# Fitting a nanobody to a universal stress protein

How does a binder grip a surface where greasy side chains lie among charged ones? This site on a universal stress protein from Methanobacteriales pairs a largely hydrophobic strand with helices bearing lysines and glutamates. Covering it displaces water, and any polar group buried along the way needs a new partner.

Target sequence: MFNTIMVPTDGSEYSQKAEDTALALAKKLDSTVVAVHIIDEKLIYPYEVLEEEGKSILHKVQEKGEEIGVKVDEILIVGSPTNDMAKITEKAGADLVVMSTHGKTGLERLIMGSVAESALKKIPVPVLLVKKG

Starting nanobody: EVQLVESGGRLVRTGGSLRLSCAASGLTDSYKWMSWFRQAPGKEREVVADIYPGSGRTWHADFVKGRFTISRDNAKNTVYLQMNSLKPEDTAVYYCARQKRLRLDSYDHWGQGTQVTVSS

Here is the predicted structure of the unmutated complex.
């Protein structure tokens, strides 16, 4: 159980806490981490720049995993951070998602006393939420 | 410019095996999904399997799970579909495709297709 742990990350301090949690858990479980960065499809910034930034964000997670002996795979996707999470989870083959409560890849609605669990309900596997702290 | 050329389709018997190849020419991008699709006569085109070449992570549709395996050889810029335990229902033109600009389920490069026919 929990052989593939996905962590969505935007490189923010919030996502980095989720990264660290996913990596620590993966170390204890001898699991693989899949780090995912979603480039928001609505941005009008040059995609080449956004792609290089995304690769840098993901590479930093891989470097953290390497330091503790955890395999980290990288996935970079253009899409909707709020609408595409379930599909990405499926494509990553994840059986656990670790995400922050803040940031574009987190569920900020949970922090503000969330009205809807609809985004979480769509994710087809357990979700571990990491608070900002 | 990326070009995709499928090969390996042929007539095989029920229960047989076949390996399809998709050769890509042009720059390899380890961050874009490559997919196999199929289209049977009179039916909609459907995704069979995906691979993310960078990590090697794969996904297979339920109707082929356990029978088909997508794989890649990055040195040859080639994606494969190993098809085992073939059934007449697997008869279709098989296409490979590349993800459009990292977007899920959006494709901008398609091969010309290779015919697989499974006889009784």
């Amino acid at each position: 159980m929990f052989n593939t742990i996905m962590v969505p990350t935007d490189g923010s301090e919030y996502s980095q806490k989720a990264e660290d949690t996913a990596l620590a858990l993966a170390k204890k479980l001898d699991s693989t981490v899949v780090a995912v960065h979603i480039i928001d499809e609505k941005l009008i910034y040059p995609y080449e720049v956004l792609e290089e930034e995304g690769k840098s964000i993901l590479h930093k997670v891989q470097e953290k995993g390497e330091e503790i002996g955890v395999k980290v795979d990288e996935i970079l996707i253009v899409g909707s951070p709020t609408n595409d999470m379930a599909k990405i989870t499926e494509k990553a083959g994840a059986d656990l998602v670790v995400m922050s409560t803040h940031g574009k890849t987190g569920l900020e609605r949970l922090i503000m006393g969330s009205v809807a669990e609809s985004a979480l309900k769509k994710i087809p596997v357990p979700v571990l939420l990491v608070k900002k702290g | 410019e990326v070009q995709l050329v499928e090969s390996g389709g042929r007539l095989v018997r029920t229960g047989g095996s076949l390996r399809l190849s998709c050769a890509a020419s042009g720059l390899t991008d380890s961050y874009k999904w490559m997919s196999w699709f199929r289209q049977a006569p009179g039916k909609e085109r459907e995704v069979v399997a995906d691979i993310y070449p960078g990590s090697g992570r794969t996904w297979h549709a339920d109707f082929v799970k356990g029978r088909f395996t997508i794989s890649r050889d990055n040195a040859k810029n080639t994606v494969y579909l190993q098809m085992n335990s073939l059934k007449p229902e697997d008869t279709a033109v098989y296409y490979c495709a590349r993800q459009k600009r990292l977007r899920l389920d959006s494709y901008d490069h398609w091969g010309q297709g290779t015919q697989v026919t499974v006889s009784s």

All structures and binding outcomes here come from a predictive model, not from measurement. Residues are numbered sequentially along each chain, without an antibody numbering scheme.

At the start, the binder's CDR1 loop touches target Lys55, Glu74, Leu76 and Lys91. CDR2 follows the target strand from Asp73 to Leu76 and reaches the helix around Lys91, while CDR3 covers target Ile77, Val78 and their surroundings. Each round modifies the running best, initially this design.

## Round 1: T58V and L104V

Is binding lower or higher after T58V and L104V?

Prediction: Lower. Binder Leu104 rests against target Ile77, Lys87 and Ile88, whereas the shorter valine finds no lasting contact. Binder position 58 only grazes target Lys91 either way, so lost reach at 104 is the likelier cause, though the pair cannot be separated.

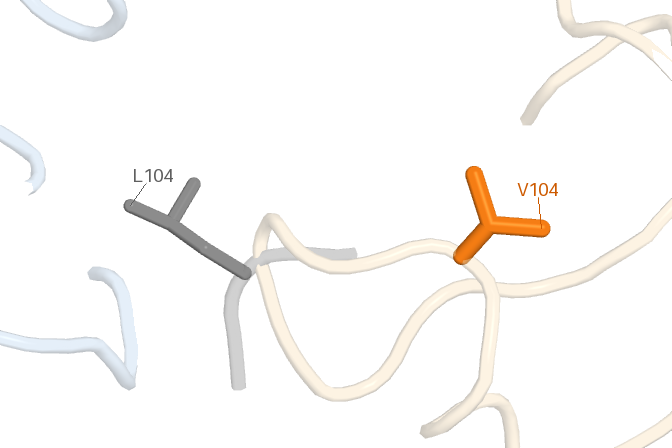
L104V, with the old binder laid onto the new pose and no target residue near enough to draw; close-ups show old side chains gray, new ones orange and target residues blue. These views use one predicted model apiece and draw its polar contacts as dashes; only those that persist from model to model count as bonds in the text.

## Round 2: L102I and D105P

Would L102I and D105P help or hurt the interaction?

Prediction: Neither, really. Proline gives up binder Asp105's salt bridges to target Lys87 and Lys91. The pose shifts, and binder Ile102 settles against those lysines and Ile88, keeping its backbone hydrogen bond to target Val78. New packing may offset the lost charge pairs. Neither substitution is kept.

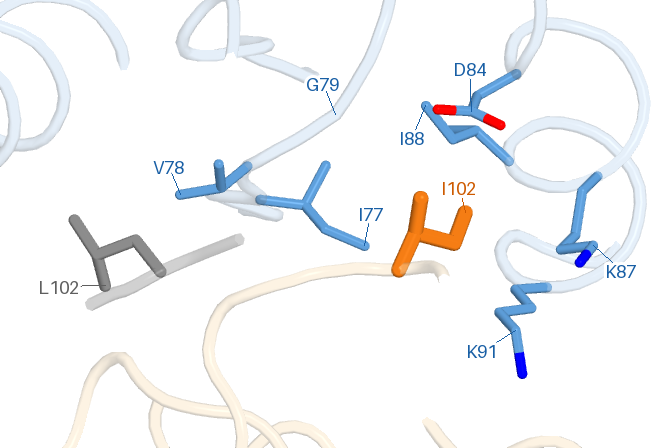
L102I among target Ile77, Val78, Lys87, Ile88 and Lys91, with the old binder laid onto the new pose.

## Round 3: Y31V and L102I

With Y31V and L102I, would you call the binder stronger or weaker?

Prediction: Weaker. In the running best, Tyr31 lies against target Lys55 and Leu76 and hydrogen-bonds to Glu74. Valine lacks both ring and hydroxyl, but the variant cannot be placed reliably, so its contacts offer no explanation.

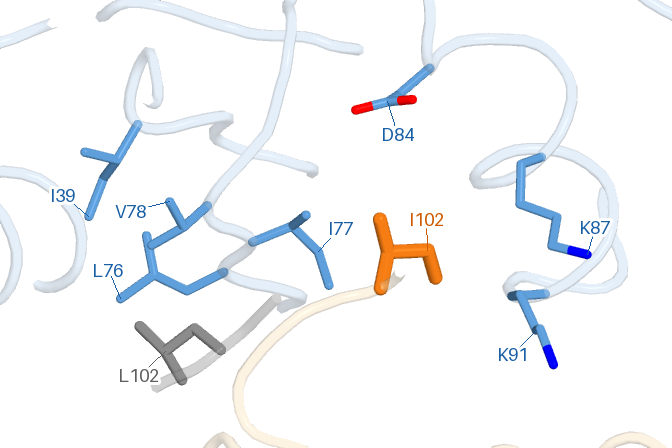
L102I near target Leu76, Ile77 and Val78, with the variant laid onto the earlier pose.

## Round 4: Y31Q and R57L

Up, down or flat: how do Y31Q and R57L affect binding?

Prediction: Flat. Binder Gln31 only brushes the target. Binder Leu57 loses arginine's salt bridge to target Asp73 and hydrogen bond to the Ala92 backbone, but packs against Val34, Asp73 and Ile75. Hydrophobic contact may compensate. The starting design stays.

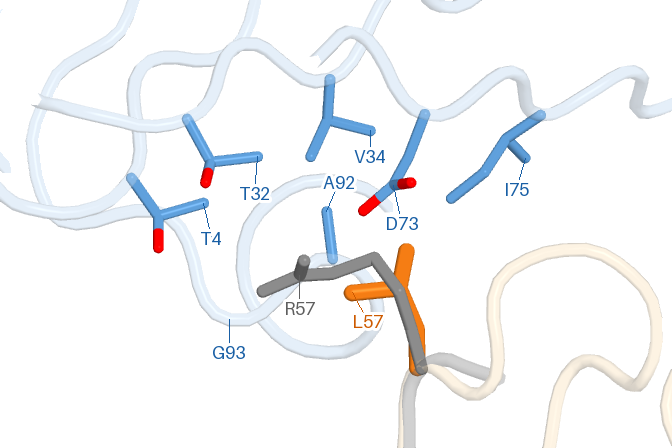
R57L beside target Val34, Asp73, Ile75 and Ala92.

## Round 5: Y31D and R57N

Do Y31D and R57N affect how the nanobody binds?

Prediction: They seem to: binding weakens. Binder Asp31 forms a salt bridge with target Lys55 but leaves Leu76 and Glu74. Binder Asn57 holds the target's Ala92 backbone but loses Val34 and Asp73. The new charge pair apparently cannot repay what these short side chains surrender.

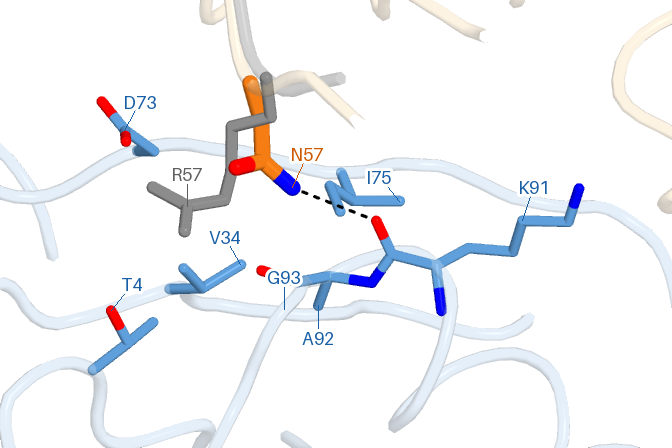
R57N beside target Val34, Asp73 and Ala92.

## Round 6: D50R and D105Y

True or false: would D50R with D105Y outperform the running best?

Prediction: False, it would fall far short. Both binder aspartates pair with target Lys91, and Asp105 also with Lys87. No dependable pose emerges, but removing both acids while putting a positive charge near a lysine is plausibly costly.

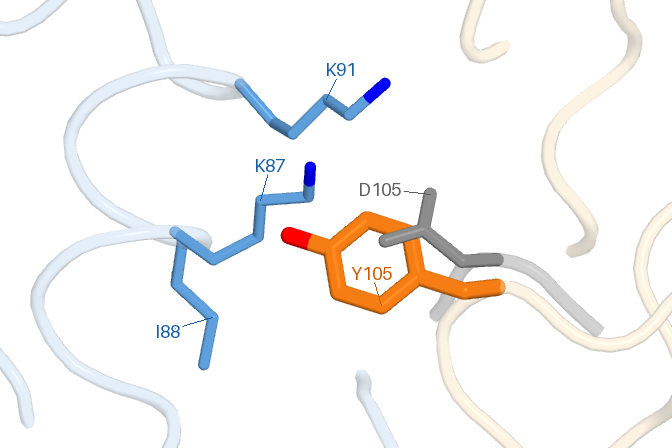
D105Y near target Lys87, Ile88 and Lys91, with the variant laid onto the earlier pose.

## Round 7: W59R and R101G

Is binding lower or higher after W59R and R101G?

Prediction: Neither; essentially the same. Binder position 59 trades its hydrogen bond and packing with target Glu90 for contact with Lys91, and position 101 lets go of target Tyr47. The original contacts look dispensable, though neither substitution is carried forward.

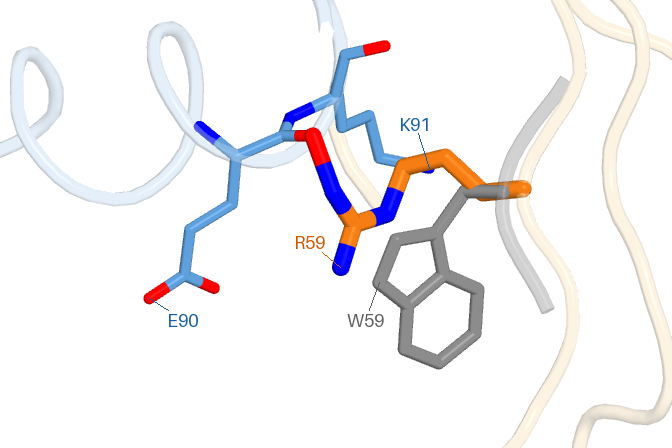
W59R beside target Glu90 and Lys91.

## Round 8: D50E and P53I

Would D50E and P53I help or hurt the interaction?

Prediction: Help. Binder Glu50 preserves the salt bridge to target Lys91, and binder Trp59 now leans on that lysine too. Position 53 makes no stable target contact before or after. The longer acid may reach more comfortably, or replacing proline may relax the loop. Both substitutions join the running best.

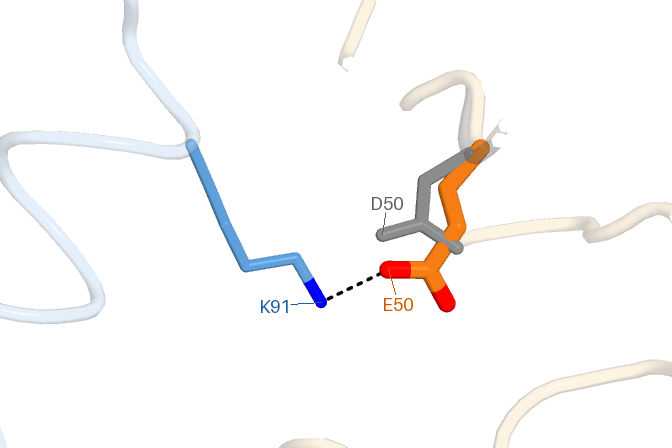
D50E beside target Lys91.

## Round 9: S55N and L102G

With S55N and L102G, is the binder stronger or weaker?

Prediction: Stronger. Binder Asn55 stays against target Asp73 and adds a hydrogen bond to the Glu74 backbone. Binder Gly102 sheds leucine's packing yet keeps the backbone bond to target Val78, which needs no side chain. Bonding along the strand may matter more here than bulk, although neither substitution is tested alone. Both are kept.

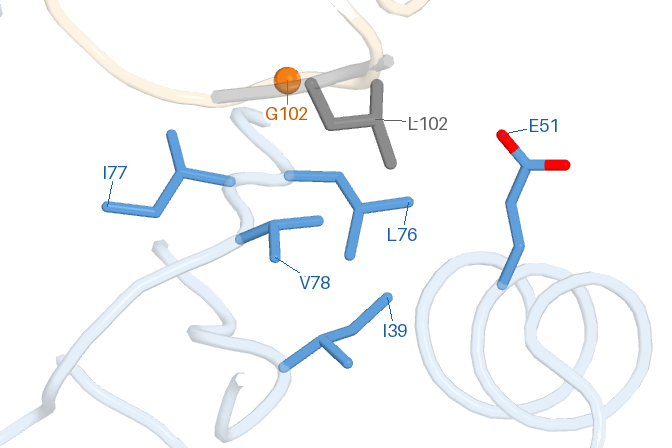
L102G beside target Glu51, Leu76, Ile77 and Val78.

## Round 10: N55H

Up, down or flat: where does N55H take binding?

Prediction: Down. Binder His55 retains the hydrogen bond to the target's Glu74 backbone and extends its packing from Asp73 to Glu74 and Ile75. The contacts do not explain the decline.

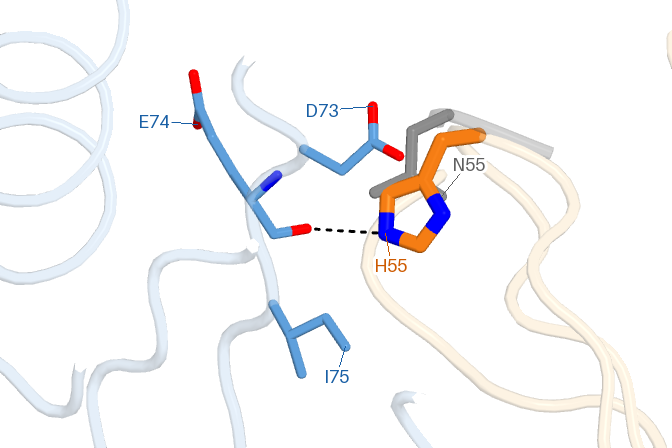
N55H beside target Asp73, Glu74 and Ile75.

## Round 11: W33I

Does W33I affect how the nanobody binds?

Prediction: It seems to: binding weakens. Binder Trp33 spans target Ile75 and Lys91, while isoleucine merely skims Ile77. Binder Tyr52 also loses its hydrogen bond to the target's Leu76 backbone. The broad ring probably fills the space between strand and helix and steadies its neighbour.

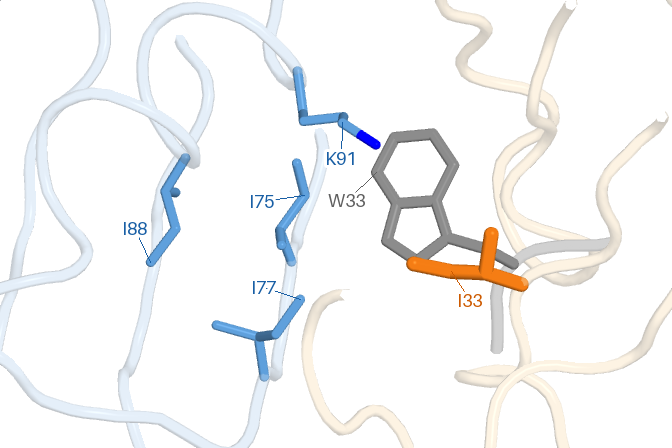
W33I among target Ile75, Ile77, Ile88 and Lys91.

## Round 12: Y52R and L104F

True or false: would Y52R with L104F beat the running best?

Prediction: False, it would do far worse. Binder Phe104 touches the same residues as leucine. Binder Arg52, however, abandons target Ile75 and the Leu76 backbone for the Glu74 backbone, where binder Asn55 loses its bond. Disruption along the strand is the suspected cause.

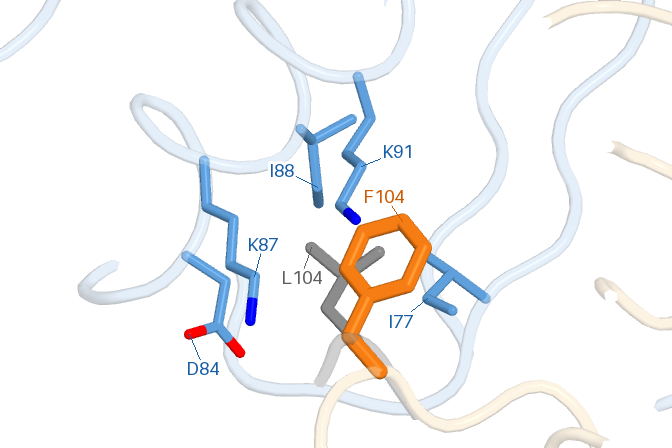
L104F among target Ile77, Lys87, Ile88 and Lys91.

## Round 13: Y52R

Is binding lower or higher after Y52R alone?

Prediction: Much lower. This substitution is thus enough for a large loss without L104F. The variant has no trustworthy pose, but arginine presumably cannot reproduce tyrosine's combination of packing against target Ile75 and bonding to the Leu76 backbone.

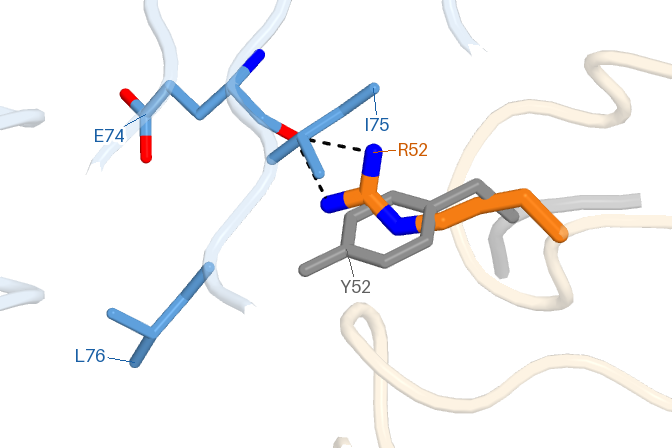
Y52R near target Glu74, Ile75 and Leu76.

## Round 14: Y31W

Would Y31W help or hurt the interaction?

Prediction: Help. Binder Trp31 forgoes tyrosine's hydrogen bond to target Glu74 and packs against that residue instead, reaching target Leu58 while retaining Lys55 and Leu76. The larger ring probably buries more of the leucines and of the charged residues' hydrocarbon stems. Y31W enters the running best.

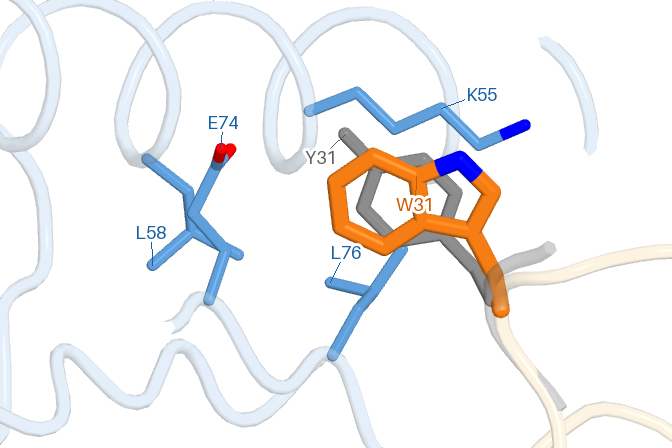
Y31W among target Lys55, Leu58, Glu74 and Leu76.

## Round 15: E50Y and R57Y

Would E50Y and R57Y make a stronger or weaker binder?

Prediction: Much weaker. Both tyrosines touch target Lys91, but the salt bridges to Lys91 and Asp73 disappear. The pose shifts, and binder Trp31 loses target Lys55 and Leu58. Those charge pairs may together help hold the nanobody in register.

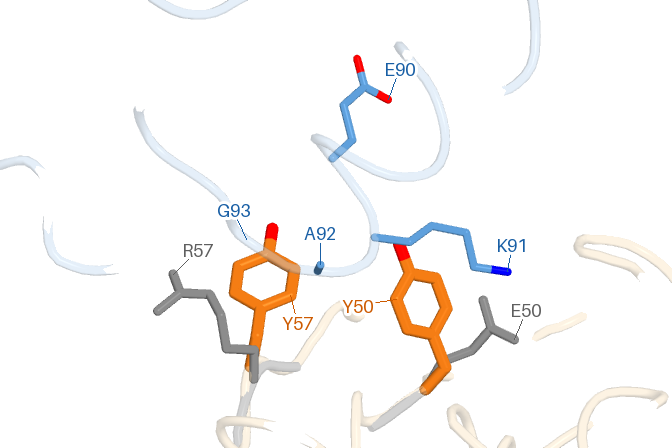
R57Y and E50Y near target Glu90, Lys91, Ala92 and Gly93, with the old binder laid onto the new pose.

## Round 16: R57Y and L104I

Up, down or flat: how do R57Y and L104I affect binding?

Prediction: Sharply down. Binder Ile104 keeps leucine's partners and adds target Asp84 and a backbone bond to Val78. Binder Tyr57 packs broadly but loses arginine's polar links to target Thr4, Asp73 and Ala92. Since leucine is tolerated at 57 in round 4, the ring's shape may matter alongside the lost charge; L104I could also contribute.

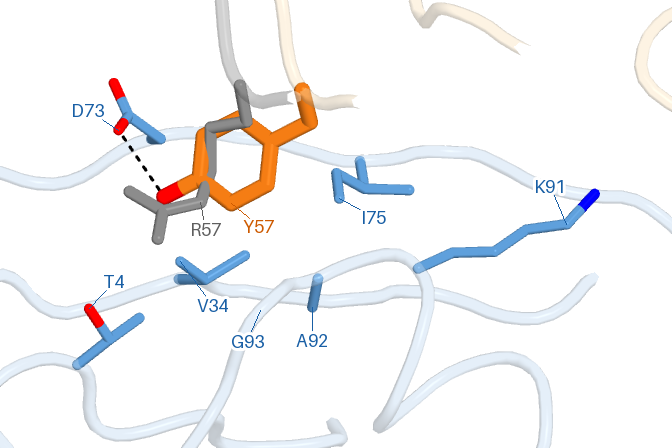
R57Y among target Thr4, Val34, Asp73, Ile75 and Ala92.

## Round 17: N55K and R57T

Do N55K and R57T affect how the nanobody binds?

Prediction: They seem to: binding weakens greatly. Binder Lys55 swaps the hydrogen bond to target Glu74's backbone for a salt bridge to its side chain, and binder Thr57 reaches only target Ala92. The new charge pair is probably too little to replace the lost bonds and packing.

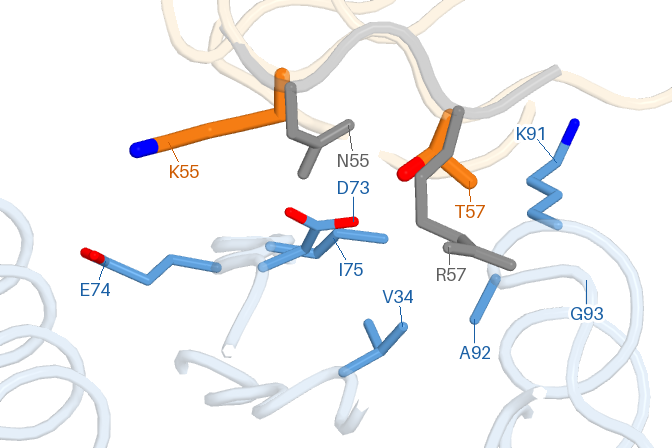
R57T and N55K near target Val34, Asp73, Glu74 and Ala92.

## Round 18: W33Q and T58W

True or false: would W33Q with T58W outperform the running best?

Prediction: False, it would trail by a wide margin. Binder Gln33 loses target Ile75 and scarcely meets Lys91, while binder Trp58 finds no lasting partner. As with W33I, binder Tyr52 loses its bond to the strand, again suggesting that Trp33 supports it.

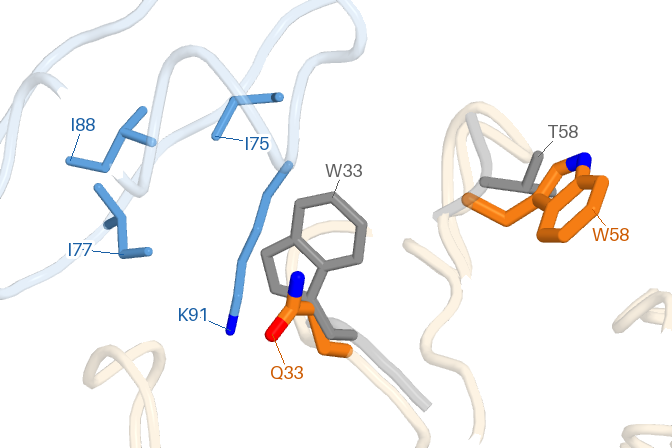
W33Q and T58W with target Ile75, Ile77, Ile88 and Lys91.

## What this target wants

The overall best is the round 14 design, which carries Y31W, D50E, P53I, S55N and L102G. It is predicted to bind far better than the start, with a confidently modelled interface.

Final sequence: EVQLVESGGRLVRTGGSLRLSCAASGLTDSWKWMSWFRQAPGKEREVVAEIYIGNGRTWHADFVKGRFTISRDNAKNTVYLQMNSLKPEDTAVYYCARQKRGRLDSYDHWGQGTQVTVSS

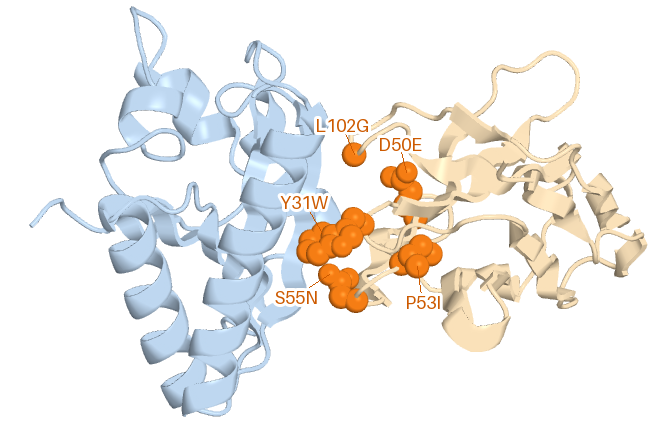
The final complex, with the target pale blue, the binder pale orange and side chains that differ from the start as orange spheres.

The predictions favor binder aromatics around the target strand: tryptophan at 31 over Leu58 and Leu76, tryptophan at 33 between Ile75 and Lys91, and tyrosine at 52 against Ile75. They also favor hydrogen bonds to that strand's backbone, supplied by binder Tyr52, Asn55 and the main chain at 102, where glycine suffices.

Around this core, they favor an acid at binder position 50 facing target Lys91, arginine at 57 reaching target Val34 and Asp73, and leucine at 104 against target Ile77 and Ile88. Binder positions 59, 101 and 105 look more negotiable, each having changed in a pair that ties.

The predictions argue against shrinking binder Trp33, placing arginine at 52 or placing histidine at 55. On the less direct evidence of paired substitutions, they also discourage removing the acid at 50, shortening 104, or using tyrosine or short polar residues at 57. An extra contact or salt bridge does not by itself ensure better predicted binding.